Q: The target is a WxL domain-containing protein from Bacilli.

Target sequence: MKKIILSAMLCGGMLLGVANSGVAHAADKLTGNTTATATVTKGDVTLDIDSAINFDPQPLSGDVNFGSQDVNYKVTDYSGDTKGYQLSAKLGDTDATRTVKIGDATLSDAAAVVASKDSNIVGENADKLSVSLEYNGIKEVKDYSTAIQWNLTKTQTEQITE

Starting minibinder: SKKYRIPLSKQEKAEKKADEFAKEKGLTAVGLPWLYYDDDNLVLEVEFKDKNGDKTKYVYEKVDGKVKPKGDYSVDPDDFADAAKAILKDN

Folding the sequences together gives this model.
Amino acid sequence: MKKIILSAMLCGGMLLGVANSGVAHAADKLTGNTTATATVTKGDVTLDIDSAINFDPQPLSGDVNFGSQDVNYKVTDYSGDTKGYQLSAKLGDTDATRTVKIGDATLSDAAAVVASKDSNIVGENADKLSVSLEYNGIKEVKDYSTAIQWNLTKTQTEQITE
Amino acid sequence: SKKYRIPLSKQEKAEKKADEFAKEKGLTAVGLPWLYYDDDNLVLEVEFKDKNGDKTKYVYEKVDGKVKPKGDYSVDPDDFADAAKAILKDN
Repeated sequence: MKKIILSAMLCGGMLLGVANSGVAHAADKLTGNTTATATVTKGDVTLDIDSAINFDPQPLSGDVNFGSQDVNYKVTDYSGDTKGYQLSAKLGDTDATRTVKIGDATLSDAAAVVASKDSNIVGENADKLSVSLEYNGIKEVKDYSTAIQWNLTKTQTEQITE
Repeated sequence: SKKYRIPLSKQEKAEKKADEFAKEKGLTAVGLPWLYYDDDNLVLEVEFKDKNGDKTKYVYEKVDGKVKPKGDYSVDPDDFADAAKAILKDN
């Protein structure tokens, strides 16, 4: 029972009494450990994004440039994968008089990548995008609106990279 | 200000439901499913293509807890797997 001797806290200190190796058959059997195990499982990834942006009113003049407004978003990532993400956008309709841009992308009813990150932190990753809006050749005084629809995907860099 | 929230786990469920439906019906998914809010209502939009290349878009919305086709896009609500299991139920 060599292992018993290894537990050595009693290191056979006691010859007679208490701890002793020969004494307490306990000393012969004072081997062991307890392994505590716990598992952390993969959490979710969540997009939170502004439900609306509002441009300042502009007077009708044929071509109306509303400038830019920020849309704020947050990616909360508890997946354990910090290899980044992509955010894509599309418009909910078509309108030949309207131009919506985010960075270099002119939005349409087809998806375009508008943000791409090759890394992220565990937890909250806050950012924003500048959305520009312009109308050309409009003739009516009214409220104009469009829907921007968003889609988040995790960046795939899976390979054997480490 | 108000934010709309989409968990990636819901997106993954939508992709699984769309793939299952496509396989069952002999269709091909056109791109990914899109989950988004329209006027505070969650919308699921998916497009499929048949073997002839003809495309059909299914669009459902959840209004006051009830899932229904949005506009005239979806023509058969019970085909897309009980309206994508009642628009991806949880939450």

A: Every structure and outcome discussed here is computed, and none has been measured.

Q: The first trial changes the binder at R5→M, L8→F and E45→D. What happens?

A: Predicted affinity falls sharply, and the variant cannot be placed reliably on the target. In the parent sequence, R5 and E45 form salt bridges with the target's D48 and K90, while L8 rests against its V45 and K154. Methionine has no charge, aspartate has less reach, and phenylalanine needs more room, so any of these changes could be responsible.

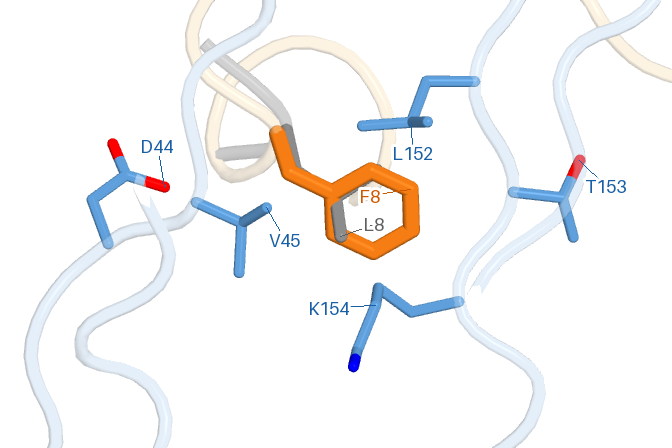
L8→F near the target's V45 and K154, with the old side chain gray, the new one orange and target residues blue. In every panel, a dashed line is a polar contact in that particular model; some don't hold up in repeat predictions, and the text doesn't count them.

Q: What about Y4→L, Y36→F and E45→L?

A: This combination is expected to hurt badly, and it yields no trustworthy binding geometry. The parent's Y4, on the first strand, lies against the target's S51 and shares a backbone hydrogen bond with its I49. Y36, on the second strand, touches the target's Q149. Leucine at 45 cannot form the third strand's salt bridge, but its share of the loss is unknown.

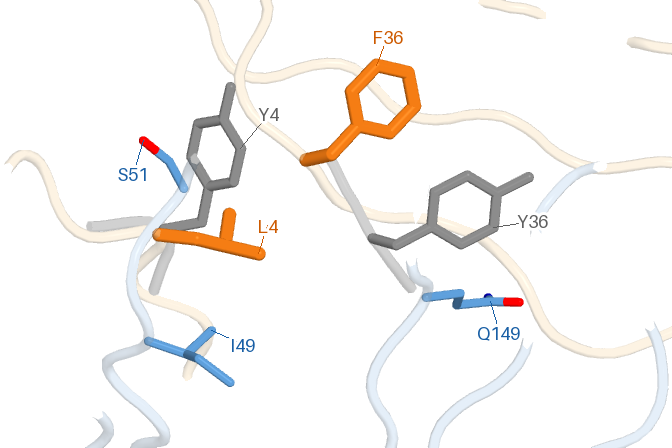
Y4→L and Y36→F with the target's I49, S51 and Q149.

Q: And R5→K alone?

A: Predicted affinity decreases. Lysine keeps arginine's contacts with the target's T46 and D48, including the salt bridge, so no missing interaction explains the result. Arginine's broader charged group may simply engage the aspartate better.

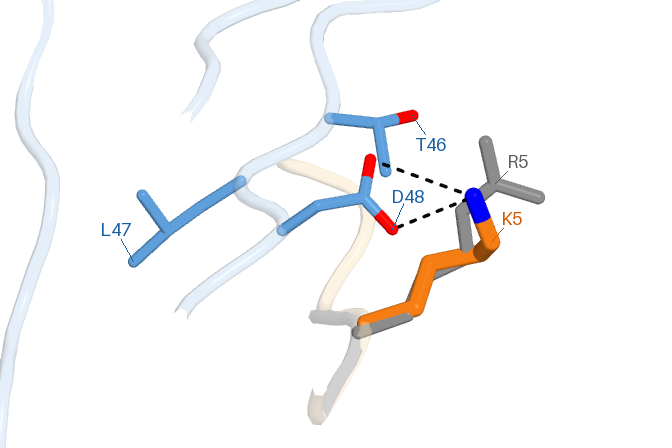
R5→K beside the target's T46, L47 and D48.

Q: Suppose R5→K comes with Y36→T.

A: The pair comes out behind in the prediction. Lysine again bridges to the target's D48, and threonine touches its Q149 as tyrosine does. Since R5→K is unfavorable alone, this says little about threonine.

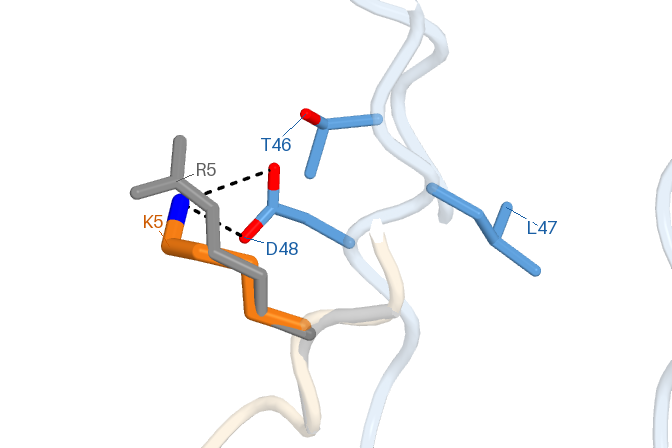
R5→K in the paired variant, with the target's T46, L47 and D48.

Q: What does I6→V do?

A: It is predicted to diminish binding greatly, leaving the binder's placement uncertain. I6 sits in the first strand, hydrogen-bonded backbone to backbone with the target's L47. Valine could make that bond too, so the parent's contacts offer no clear explanation. Perhaps the strand needs a larger hydrophobic side chain to settle against the target.

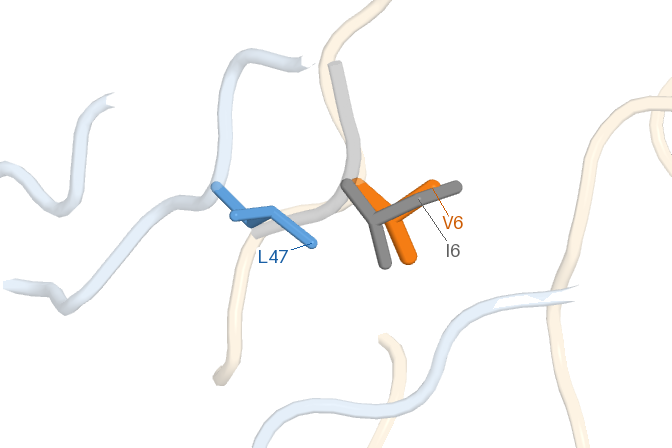
I6→V next to the target's L47.

Q: The next trial combines R5→F, L8→D and Y36→R. How does it fare?

A: Predicted affinity drops steeply, with no dependable model of the complex. Phenylalanine cannot replace R5's salt bridge to the target's D48. Aspartate puts a charge where L8, in the first helix, meets the target's hydrophobic V45, and arginine replaces the ring beside its Q149. These effects cannot be separated.

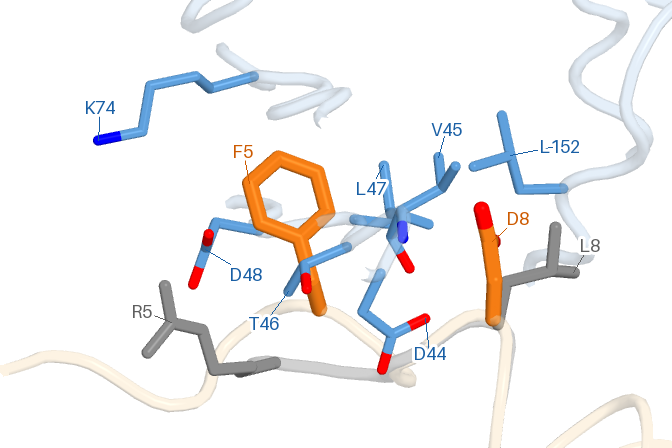
R5→F and L8→D laid onto the earlier design's pose, near the target's D44, V45, T46 and D48.

Q: How about L8→V with L32→N?

A: Together they are expected to hurt. Valine keeps the backbone hydrogen bond and side-chain contact with the target's V45 but no longer reaches its K154. The binder's loop residue L32 only grazes the target's N151 and T153, and asparagine brushes just T153. The shorter reach at 8 is a plausible cause, though neither change is tried alone.

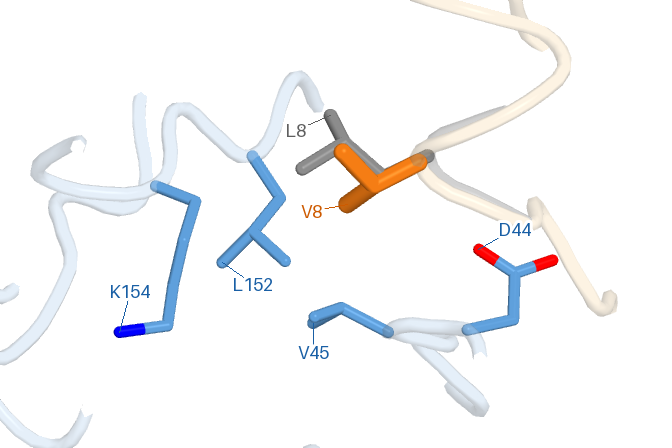
L8→V with the target's D44, V45, L152 and K154.

Q: What follows from K3→R, Y4→L and Y36→L?

A: The variant comes out far behind in the prediction, and how it would dock is unclear. The parent's K3 lies along the target's D48 and I49, forms a salt bridge with D50 and hydrogen-bonds to the backbone of N72. Arginine preserves the charge but alters the shape, while the leucines remove rings beside the target's S51 and Q149. Y4→L also appears in an earlier large loss, making it a suspect without proving the case.

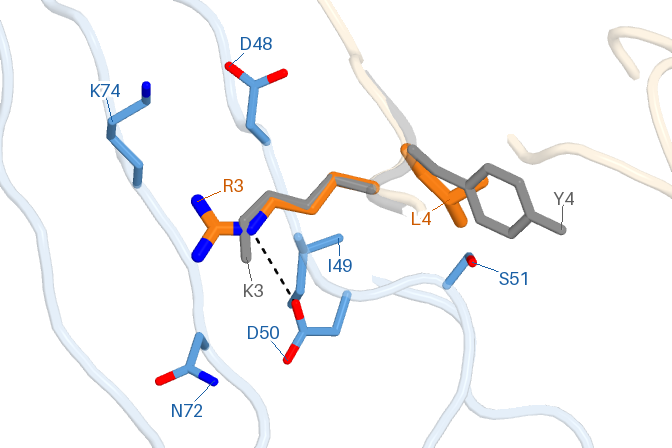
K3→R and Y4→L near the target's D48, I49, D50, S51 and N72.

Q: What about P7→S, F21→L and W34→F?

A: Predicted affinity rises, and this becomes the parent sequence. Proline only skims the target's D44, V45 and T46, whereas serine hydrogen-bonds to D44. On the second strand, phenylalanine covers the same target patch as tryptophan: S88, A89, K90, A111, Q149, W150 and N151. Helix position 21 has no lasting target contact with either residue.

Nearby, the binder's I6 now nestles against the target's L47 and W150, and its L8 reaches L152, although K3 loses its bond to N72. Replacing rigid proline may let the strand sit closer, but the credit belongs to the set.

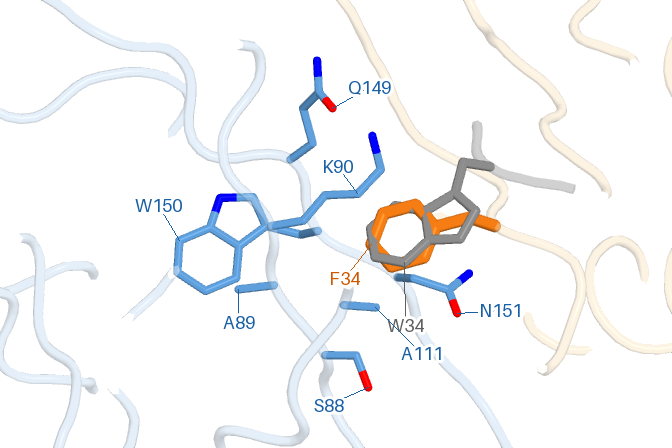
W34→F against the target's S88, A89, K90, A111, Q149, W150 and N151.

Q: On that new parent, what does I6→L do?

A: It is predicted to boost binding and is carried forward. Leucine retains the backbone bond to the target's L47 and the contacts with L47 and W150, then extends to N151 and L152. It has the same atoms as isoleucine but branches farther from the backbone, which probably fits this largely hydrophobic spot better.

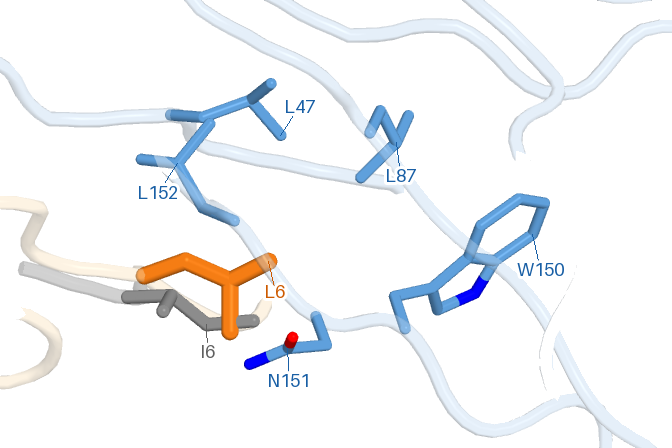
I6→L among the target's L47, W150, N151 and L152.

Q: And L32→Y?

A: Predicted affinity is essentially unchanged, so the parent keeps leucine. By now L32 leans on the target's T153 and Q156, while tyrosine meets only T153. This loop position appears to tolerate a ring without profiting from it.

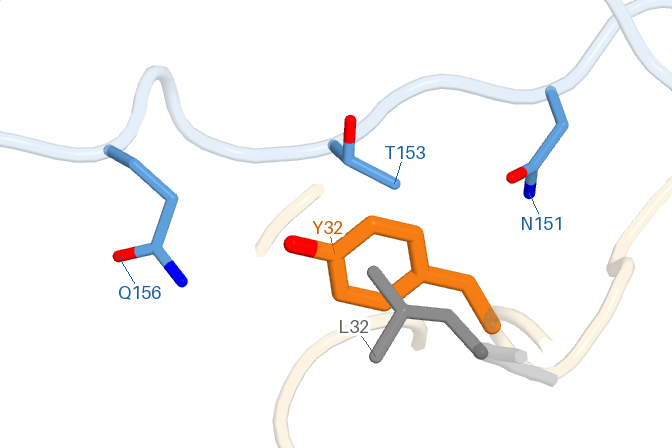
L32→Y near the target's N151, T153 and Q156.

Q: What if L6→I and S7→P restore the starting residues there?

A: Predicted affinity decreases markedly. Proline gives up the hydrogen bond to the target's D44. Isoleucine still bonds to and touches the target's L47, but loses W150, N151 and L152. With serine beside it, isoleucine does reach W150, which suggests that position 7 influences how deeply position 6 sits.

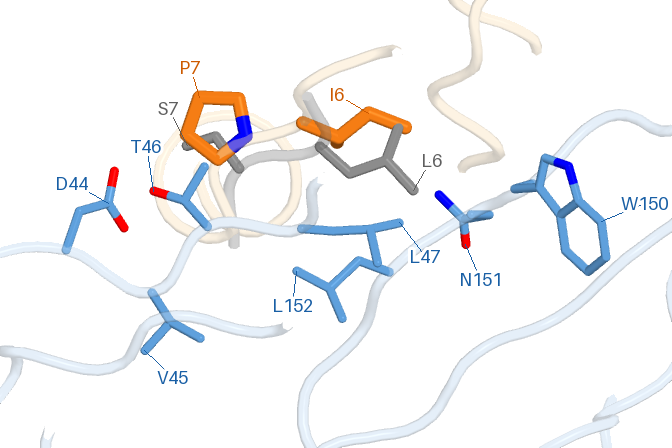
L6→I and S7→P with the target's D44, L47, W150, N151 and L152.

Q: How does Y36→T fare with I87→V?

A: The pair is expected to help, and both changes enter the parent sequence. Threonine keeps tyrosine's contact with the target's Q149 and adds a hydrogen bond to the backbone of W150, a bond absent when it accompanies R5→K. Position 87, in the binder's second helix, makes no persistent target contact before or after. Meanwhile the binder's L6 loses touch with L152, and its F34 with S88. The new bond is a plausible source of the gain, though an indirect effect of valine cannot be excluded.

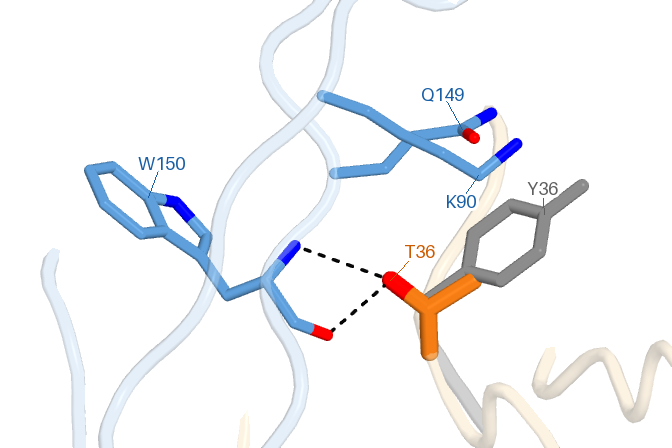
Y36→T beside the target's K90, Q149 and W150.

Q: What happens with L8→I and F34→K?

A: They are predicted to diminish binding substantially. Isoleucine keeps the backbone bond to the target's V45 and contact with V45 and K154, but loses L152 and T153. Lysine gives up the ring's whole patch and sets a positive charge near the target's K90, where repulsion is likely. The binder's Q11 also loses its hold on the target's N151 and T153, and L6 parts from N151.

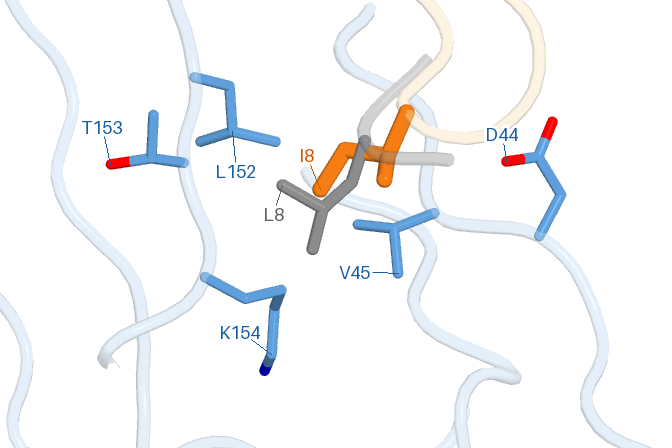
L8→I with the target's D44, V45, L152, T153 and K154.

Q: And F34→K with S7→A?

A: Predicted affinity falls a long way, and the binder shifts on the target. Alanine lacks the hydroxyl that bonds to the target's D44, and lysine again sits close to its K90. The binder's L6 loses W150 and N151, and its L8 loses L152. F34→K is common to both these large losses and is a likely contributor, although it is never tried alone.

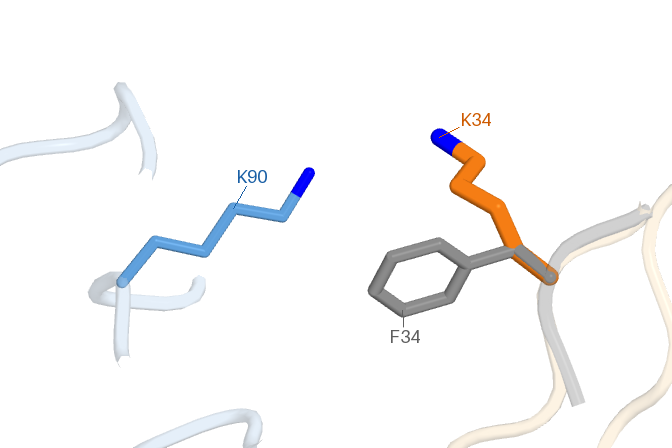
F34→K near the target's K90, with the old binder laid onto the new pose.

Q: Which design is best overall?

A: It is the one carrying I6→L, P7→S, F21→L, W34→F, Y36→T and I87→V. Its predicted affinity is far above the start's, and its interface is modelled with confidence.

Final sequence: SKKYRLSLSKQEKAEKKADELAKEKGLTAVGLPFLTYDDDNLVLEVEFKDKNGDKTKYVYEKVDGKVKPKGDYSVDPDDFADAAKAVLKDN

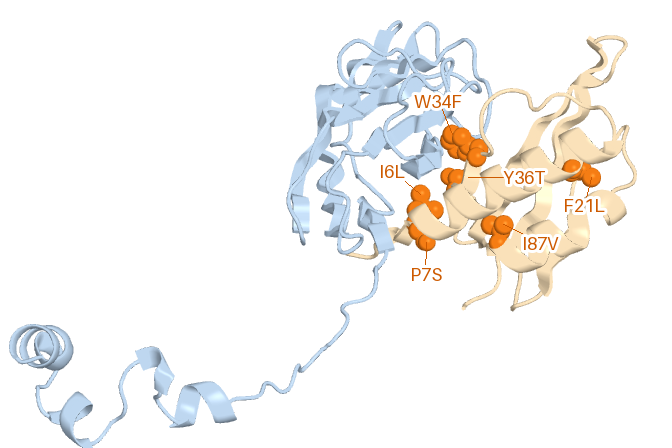
The final complex, with the target pale blue, the binder pale orange and side chains that differ from the start as orange spheres.

Q: What does this target want from a binder?

A: The predictions favor a strand laid along the target's own, with the backbones of binder residues K2, Y4, L6 and L8 hydrogen-bonding to its S51, I49, L47 and V45. Positive side chains at 3 and 5 meet the target's D50 and D48, with arginine preferred over lysine at 5. Leucine at 6 reaches the target's L47 and W150, leucine at 8 spans V45 and L152 through K154, and serines at 7 and 9 bond to D44.

On the neighboring surface, the favored design has an aromatic ring at 34 between the target's K90 and Q149 through N151, a small hydroxyl side chain at 36 for the backbone of W150, and glutamate at 45 opposite K90. Its Q11 and the backbone of L35 bond to the target's N151, while position 32 seems more forgiving.

The predictions argue against valine or isoleucine at 6. On the weaker evidence of combined changes, they also disfavor proline or alanine at 7, replacing Y4, L8 or E45, and putting a positive charge at 34 beside the target's K90.